Antibody Fv designs against TolB

The target is the TolB protein of Alteribacillus bidgolensis.

Target sequence: MAPERYEGEDGFFQIAAISAGSDIKEVCRNEAFHSLMPYGSRPQIIKTEIHSQEACFIFPSSDQPLELEEQTAFIVRYPSPVYIQDEQYNYFILWASKDEIHEFVSTLAFINT

Starting Fv, with heavy (HC) and light (LC) chains each numbered sequentially: VH: QVQLVQSGAEVKKPGESVKVSCKASGYTFTGYYIHWVRQAPGQGLEWMGWINPKSGSTQYNEKFKGRVTITADKSTSTAYMELSSLRSEDTAVYYCARSLFYLDYWGQGTTVTVSS VL: DIQMTQSPSSLSASVGDRVTITCKASQNINKYLAWYQQKPGKAPKLLISSRYPFLSGVPSRFSGSGSGTDFTLTISSLQPEDFATYFCQQDLSRALTFGQGTKVEIK

Predicted structure:
């Protein structure tokens, strides 16, 4: 069984909160290159910023399996940590197709004060 | 429905080779990595390697380097694992499993017995 | 390779009990950890990933926690179908490694 996707009129996305240290570079690298290789053997990490928070895109290389082809990740640091079931999470991750990822990212907003 | 159906049990002697098959159905075979994982009697799970059936690219656990070969046949939607120079400690159940983010569907297992 | 050490190796519990299983990595693996359930004579079944979105079809009584080196699988109210062996698995390093397993038995 693959991870659950949320599908809607604009296609699909998946979201999670992830916990890591304060270094966005390490978070993006660990996600891009972990051993299940969902982004292939040579993914590209593109540093960026949204709403004054450091972020990255992870674009897959062409050598991943067909179902993962074009699947892109976006990771951004929360302005303040989020707690889910008493676990602290510092980073938001969004998965979407290469063609849709920028549109989904453009709709992100942080509600923290 | 996703299924991975493996070949039947094998009894081998030390020094021989074994080739286990894993036939996939219910999904696009080239859409997922295929992994091989073994479990010796009363022991935990040991990862052997993976193949990308689309490209034929593989990665192996260094413990098995030089003894394991993983292949895939797109025309039959079947992956294979061949283990050579068998030893008694290679006695185990051998599983295939597919992945994207997790090893989400597993074959039923193939028992390989290596007896002297 | 990253070694994964589970404890306890076995436990006895009654239906309705809260059960906690731990897994320790030999080095920091952040949240690159998954839990699998295996019933006798069957292949393992994916149960929980600590890093990726929630899996569909997994009962809500299963939860995972932890980051770094220490991880916990909790079954909030044990059901008859939950008596099985549970394995943790890391996927930060190239060589996927599994814990030795924790057998959950009927008391």
């Amino acid at each position: 069984m693959a991870p659950e996707r949320y599908e809607g009129e604009d296609g699909f996305f998946q979201i999670a909160a992830i916990s890591a240290g304060s270094d966005i570079k390490e978070v993006c690298r660990n996600e891009a290159f972990h051993s299940l290789m969902p982004y292939g053997s040579r993914p590209q990490i593109i540093k960026t910023e949204i709403h004054s928070q450091e972020a990255c895109f992870i674009f897959p290389s062409s050598d991943q399996p067909l179902e993962l082809e074009e699947q892109t990740a976006f990771i951004v640091r929360y302005p303040s940590p989020v707690y889910i079931q008493d676990e602290q999470y510092n980073y938001f991750i969004l998965w979407a197709s290469k063609d849709e990822i920028h549109e989904f990212v453009s709709t992100l907003a942080f509600i923290n004060t | 429905q996703v299924q991975l159906v493996q070949s039947g049990a094998e009894v081998k002697k030390p020094g021989e080779s074994v080739k286990v098959s894993c036939k996939a159905s219910g999904y696009t075979f080239t859409g997922y990595y295929i992994h091989w994982v073994r479990q010796a009697p009363g022991q935990g799970l040991e990862w052997m390697g993976w193949i990308n059936p689309k490209s034929g690219s593989t990665q192996y656990n260094e413990k098995f380097k030089g003894r394991v070969t993983i292949t895939a046949d797109k025309s039959t939607s079947t992956a294979y694992m061949e283990l050579s120079s068998l030893r008694s400690e290679d006695t185990a159940v051998y599983y295939c499993a597919r992945s994207l983010f997790y090893l989400d569907y597993w074959g039923q297992g193939t028992t390989v017995t290596v007896s002297s | 390779d990253i070694q994964m050490t589970q404890s306890p190796s076995s436990l006895s519990a009654s239906v309705g009990d809260r059960v906690t299983i731990t897994c320790k990595a030999s080095q920091n693996i952040n949240k690159y950890l998954a839990w699998y359930q295996q019933k006798p004579g069957k292949a393992p079944k994916l149960l929980i990933s600590s890093r990726y979105p929630f899996l569909s079809g997994v009962p809500s009584r299963f939860s995972g926690s932890g980051s770094g080196t220490d991880f916990t699988l909790t079954i909030s109210s044990l059901q008859p179908e939950d008596f099985a062996t549970y394995f943790c698995q890391q996927d930060l390093s190239r060589a996927l490694t599994f814990g030795q397993g924790t057998k959950v038995e009927i008391k």

Binding was never measured, and every structure and outcome here is a computed prediction.

It is through LC L92T that the binder is modified, and its predicted affinity falls sharply. In the starting design, this CDR-L3 leucine rests against target N30. With threonine, the complex cannot be modelled reliably. A shorter, polar side chain branched close to the backbone may be a poor substitute for leucine's nonpolar surface.

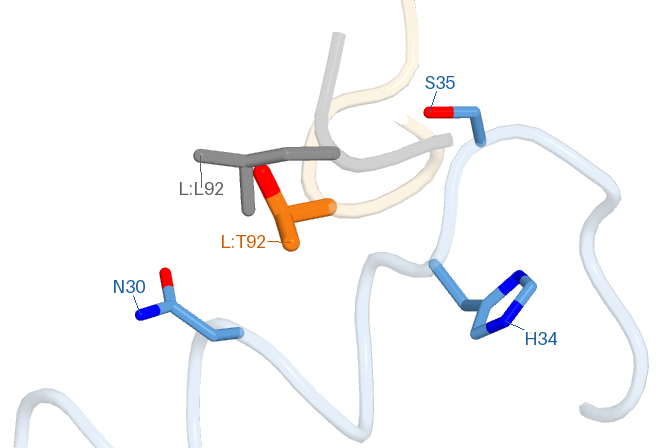
LC L92T beside target N30, H34 and S35, with the old side chain gray, the new one orange and target residues blue. Only one of the repeated predictions is pictured each time, with dashes for its possible hydrogen bonds; the discussion ignores those that don't recur across predictions.

If HC N52D is introduced, binding is expected to be severely impaired. The CDR-H2 asparagine hydrogen-bonds to the backbone of target D63 and lies against P65, whereas the aspartate candidate has no dependable placement. Aspartate keeps the shape but cannot donate a hydrogen bond, and it probably brings an unwelcome negative charge near target D63.

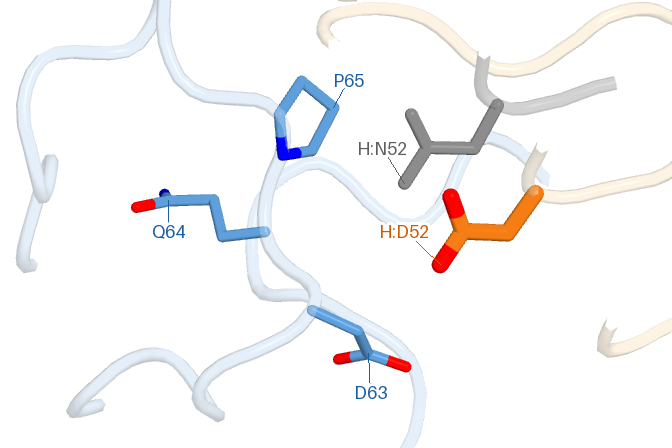
HC N52D with target D63, Q64 and P65.

Carrying HC D104L, the binder outperforms the starting design in predicted binding. Neither residue at this CDR-H3 position touches the target consistently. Elsewhere, HC Y33 gains target L68, LC P53 meets target I84 and the LC S50 backbone bonds to target Y89, while HC L100 leaves target E67. The benefit may come from resettling the loop or removing a negative charge near an acidic target. This becomes the working design.

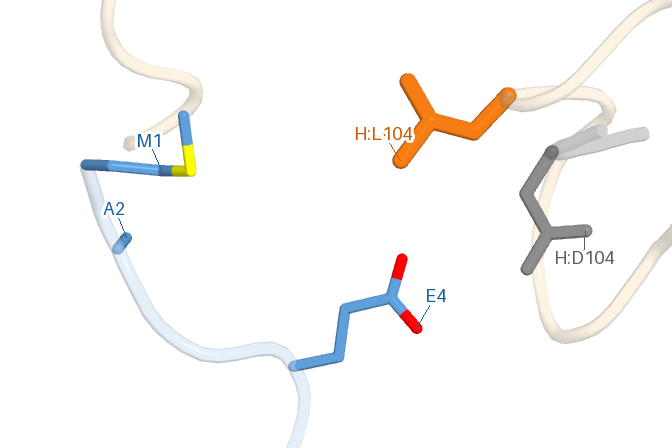
HC D104L with target M1, A2 and E4.

With LC D91S as the replacement, predicted affinity holds steady. Both residues hydrogen-bond to target S35 through their CDR-L3 backbone, which may be why the carboxylate is dispensable. HC R98 gains a salt bridge to target E4, while the recent contacts with target I84 and Y89 disappear. The working design keeps aspartate.

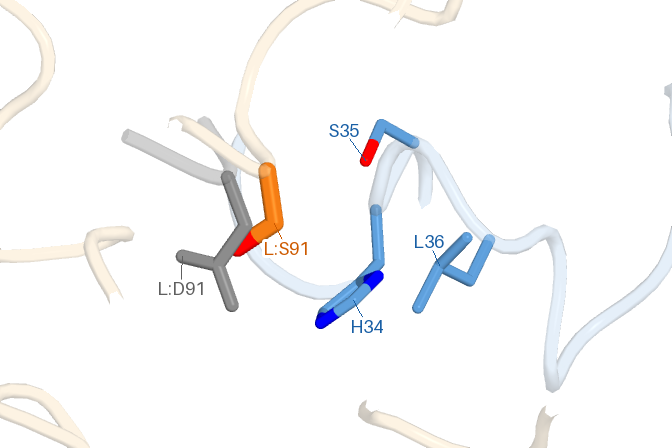
LC D91S with target H34, S35 and L36.

If LC R51V is made, the computed verdict is weaker binding. In the working design, this CDR-L2 arginine only grazes target A17, I18, E31 and H34, and valine retains just the brush with A17. Contacts with target I84 and Y89 also go. A long, positive side chain plausibly suits the neighborhood of target E31 even without close contact, so arginine stays.

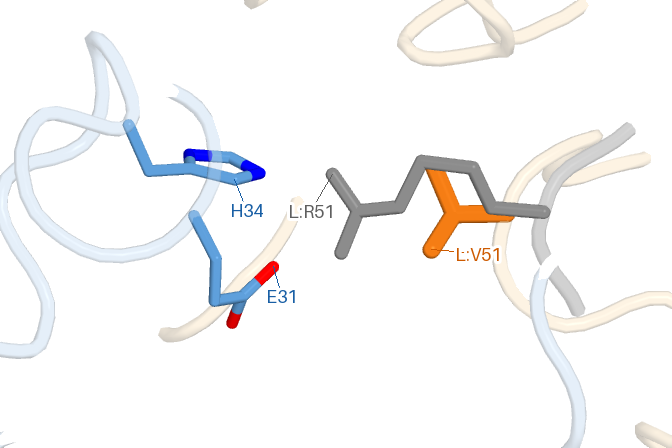
LC R51V with target E31 and H34.

A candidate bearing HC G31K falls far short of the working design in modelled binding. The CDR-H1 glycine makes a backbone-to-backbone hydrogen bond with target E67, and the lysine version yields no trustworthy complex. Although lysine might seem a natural partner for that glutamate, the close backbone approach may depend on glycine's small size or flexibility.

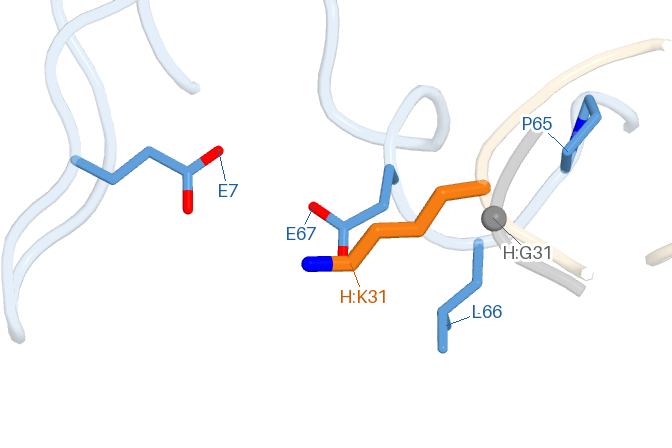
HC G31K, laid onto the earlier design's pose, with target E7, P65, L66 and E67.

The binder is next modified through HC Y33N, and its predicted affinity drops steeply. This CDR-H1 tyrosine hydrogen-bonds to the backbone of target M37 and presses against M37, P65 and L68. With asparagine, the binding arrangement becomes uncertain. The small amide presumably can neither cover that nonpolar patch nor reach as far as the tyrosine hydroxyl.

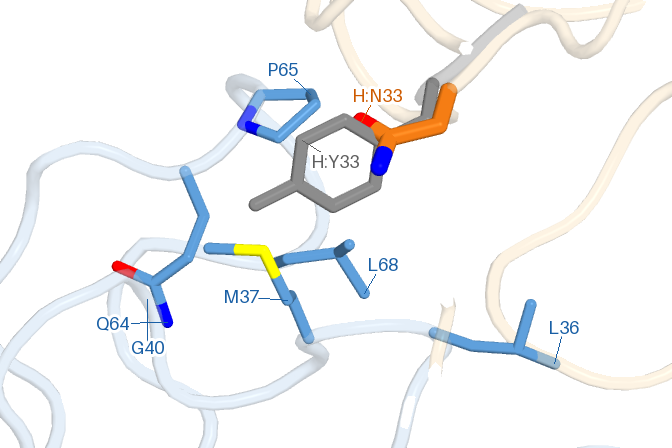
HC Y33N, laid onto the earlier design's pose, with target L36, M37, G40, Q64, P65 and L68.

If LC A95G is introduced, binding is predicted to improve. The CDR-L3 alanine has no lasting contact, but glycine forms a backbone hydrogen bond to target S35. HC L104 also reaches target M1, while LC Y52 loses target A16. Glycine's extra freedom probably lets the loop turn its backbone toward the target serine. The replacement joins HC D104L in the working design.

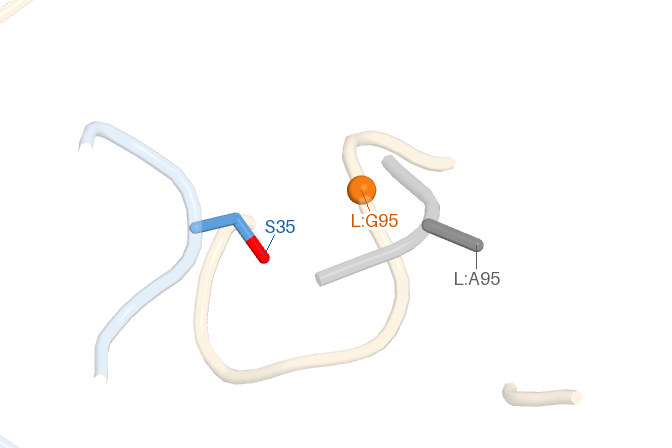
LC A95G with target S35.

Here the binder carries LC L92G, and it underperforms the working design in predicted binding. Glycine trades leucine's packing on target N30 for a backbone hydrogen bond to target S35, and LC K31 loses its contacts with target E87 and Y89. Together with the threonine result, this suggests that leucine's nonpolar bulk is worth more than the new bond. Leucine remains.

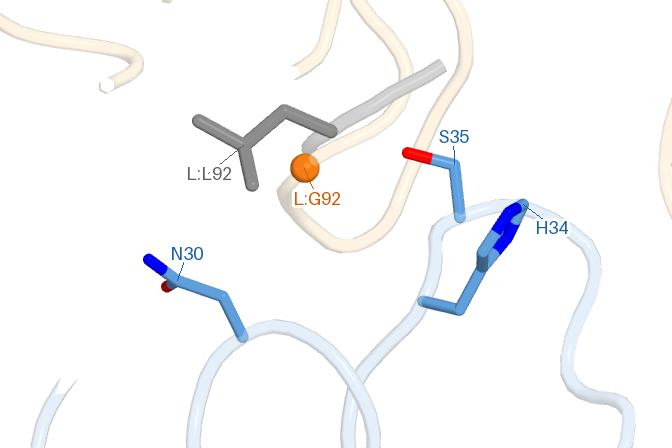
LC L92G with target N30, H34 and S35.

Modification through LC S93R leaves computed affinity about level. Arginine preserves the serine's backbone hydrogen bond to target S35 and finds no partner for its side chain, while HC L100 slips off target E4. This CDR-L3 position appears to contribute mainly through its backbone. The replacement is not carried forward.

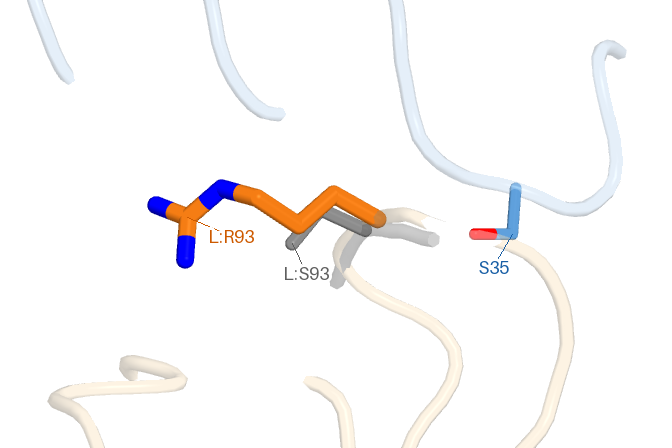
LC S93R with target S35.

If LC K31R is made, the predicted verdict is stronger binding. The CDR-L1 lysine forms a salt bridge with target E87 and leans on Y89, whereas arginine lies against target S19 and the binder shifts position. HC K54 gains packing on target E69, HC S99 meets target L36 and the HC F101 backbone bonds to target H34. LC Y32 gives up its hydrogen bonding to target E31. Since the charge is unchanged, the gain may reflect better seating of the whole Fv. The working design takes this replacement too.

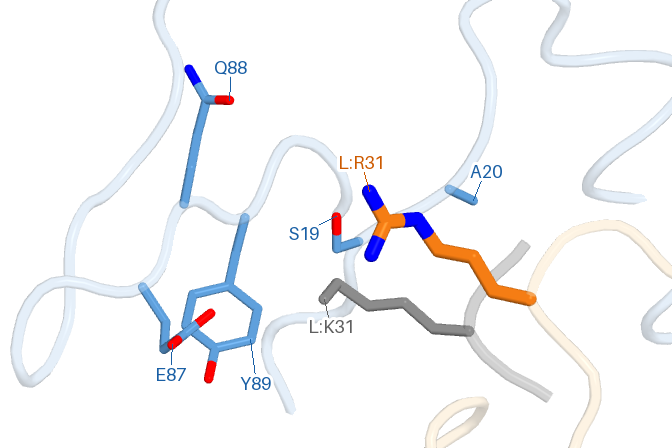
LC K31R with target S19, A20, E87, Q88 and Y89.

A binder carrying HC Y32L trails the working design in modelled affinity. The CDR-H1 tyrosine lies against target E67, while leucine contacts L68 instead. HC K54 loses its packing on target E69, though LC R31 gains a salt bridge to target E87. The broad ring with its polar tip probably suits this acidic edge better, and it is retained.

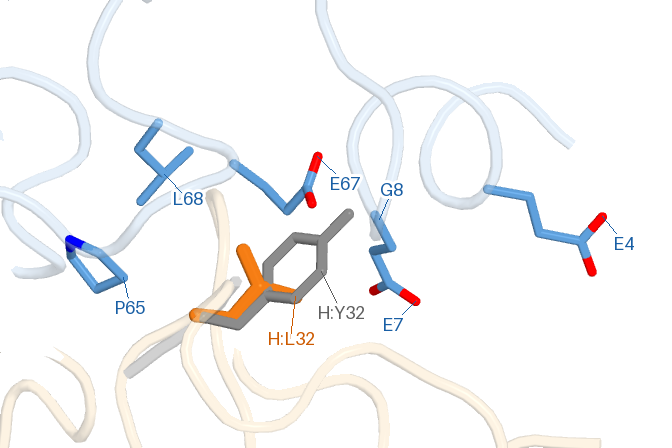
HC Y32L with target E4, E7, G8, P65, E67 and L68.

When the change is LC D91E, predicted affinity declines. Aspartate by now only skims target H34 and S35, and glutamate restores backbone hydrogen bonding to S35. However, hydrogen bonds from HC F101 to target H34, LC R51 to target N30 and LC Y52 to target E31 are lost. Since serine was tolerated, the longer side chain may be disturbing its neighbors. Aspartate stays.

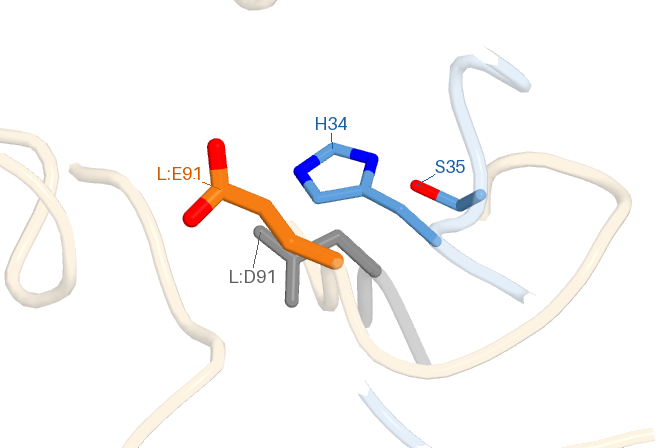
LC D91E with target H34 and S35.

If HC R98Y is introduced, a large loss of binding is expected. Neither residue at this base of CDR-H3 holds a steady contact, yet the binder moves. HC L100 leaves target L68, and HC F101 loses target P38 and its bond to H34, despite new contacts such as HC Y102 with target E31. Arginine may support the loop's shape or supply useful positive charge, and it is kept.

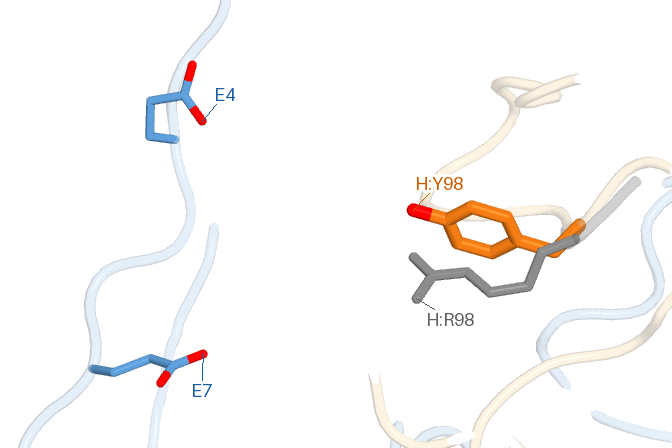
HC R98Y with target E4 and E7.

With LC R51K, the binder matches the working design in predicted binding. Arginine now bonds to the backbone of target N30, forms a salt bridge with E31 and rests on H34, whereas lysine only brushes H34 and L36. LC R31 picks up a salt bridge to target E31, which may compensate. Set beside the valine result, this points to a long, positive side chain being what matters. The working design is unchanged.

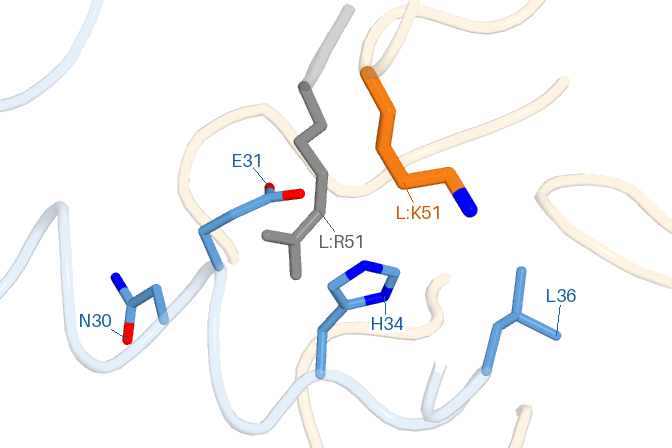
LC R51K with target N30, E31, H34 and L36.

It is through HC R98H that this candidate differs, and its computed affinity falls a long way. Histidine, like arginine, has no persistent target contact, but HC S99 loses target L36, HC L100 loses L68 and HC K54 loses its packing on E69. Both rings tried here pull HC L100 from its partner, supporting an indirect role for arginine in positioning CDR-H3. Histidine is not adopted.

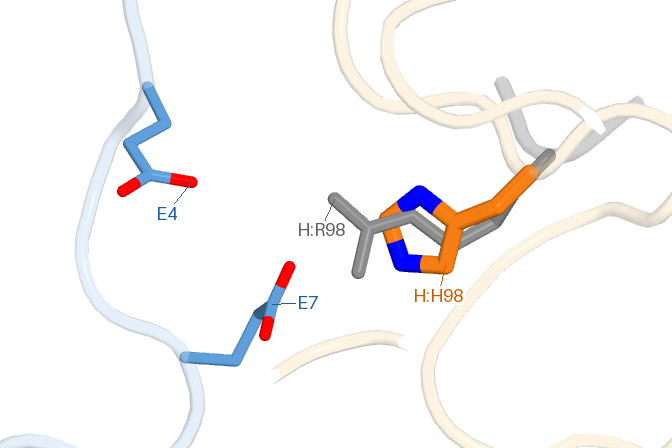
HC R98H with target E4 and E7.

If LC N30D is made, the prediction is essentially no change in binding. The CDR-L1 asparagine hydrogen-bonds to target E26, while aspartate bonds to the backbone of target G21. HC Y102 gains target P3, and HC K54 stops packing on target E69. An alternative partner seems to let this position accept a negative charge. The working design keeps asparagine.

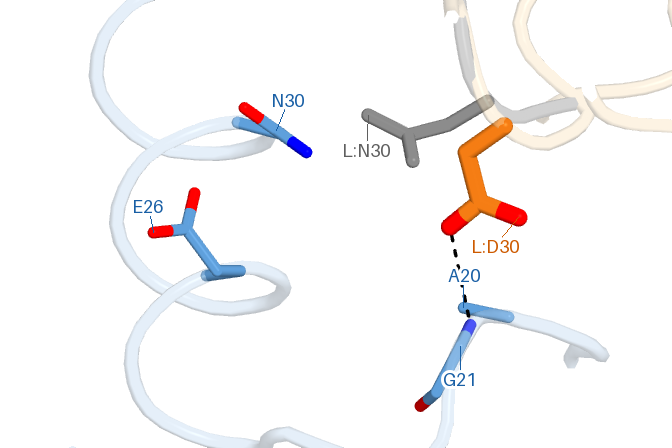
LC N30D with target A20, G21, E26 and N30.

Carrying HC F101Y, the binder lags far behind the working design in predicted binding. The CDR-H3 phenylalanine nestles among target P38, Y39, Q71 and W95, with its backbone bonded to H34. Tyrosine keeps P38 and Q71 and hydrogen-bonds to the latter, but loses Y39, W95 and the H34 bond. LC Y52 also loses packing on target E31 and H34. The hydroxyl probably displaces the ring within a snug pocket, so phenylalanine stays.

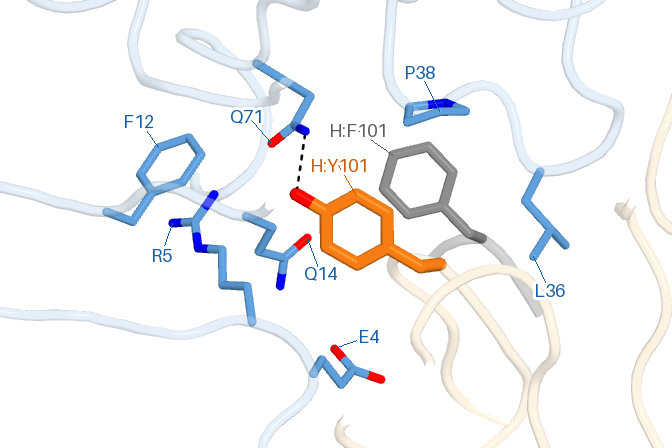
HC F101Y with target E4, R5, F12, Q14, L36, P38 and Q71.

The best design combines HC D104L, LC A95G and LC K31R. It is predicted to bind far better than the starting Fv, and its interface is modelled with confidence.

Final sequence: VH: QVQLVQSGAEVKKPGESVKVSCKASGYTFTGYYIHWVRQAPGQGLEWMGWINPKSGSTQYNEKFKGRVTITADKSTSTAYMELSSLRSEDTAVYYCARSLFYLLYWGQGTTVTVSS VL: DIQMTQSPSSLSASVGDRVTITCKASQNINRYLAWYQQKPGKAPKLLISSRYPFLSGVPSRFSGSGSGTDFTLTISSLQPEDFATYFCQQDLSRGLTFGQGTKVEIK

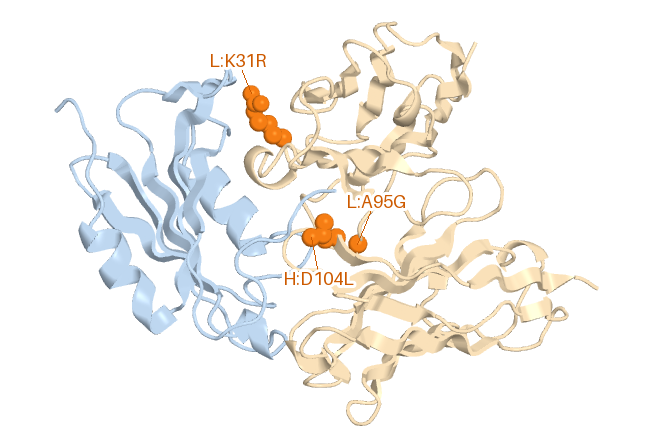
The whole final complex, with the target pale blue, the binder pale orange and side chains that differ from the start as orange spheres.

The predictions favor a binder that covers target H34 to Y39 and D63 to E69 with closely fitted rings and backbone hydrogen bonds. They call for phenylalanine at HC 101 against target P38, Y39, Q71 and W95, tyrosine at HC 33 over target M37, P65 and L68, and tyrosine at HC 32 beside target E67. Glycine at HC 31 and the neutral amide of HC N52 suit the backbone of that second stretch. HC W50 on target M37, HC K54 at target E69 and LC Y52 on target W95 also contribute contacts, but were never varied.

On the light chain, the predictions favor leucine at LC 92 against target N30, glycine at LC 95, arginine at LC 31, a short residue at LC 91 and arginine or lysine at LC 51 near target E31. LC 30 and LC 93 tolerate the replacements tried. Flanking the CDR-H3 contacts, arginine is preferred at HC 98 and leucine at HC 104, although neither holds the target steadily.

The changes to avoid, on these predictions, are a negative charge at HC 52, bulk at HC 31, a hydroxyl on the HC 101 ring, a ring at HC 98 and smaller side chains at HC 32, HC 33, LC 51 or LC 92 that give up packing or charge. A new hydrogen bond is a poor guide on its own, since LC L92G, LC D91E and HC F101Y each add one and are all predicted to bind less well.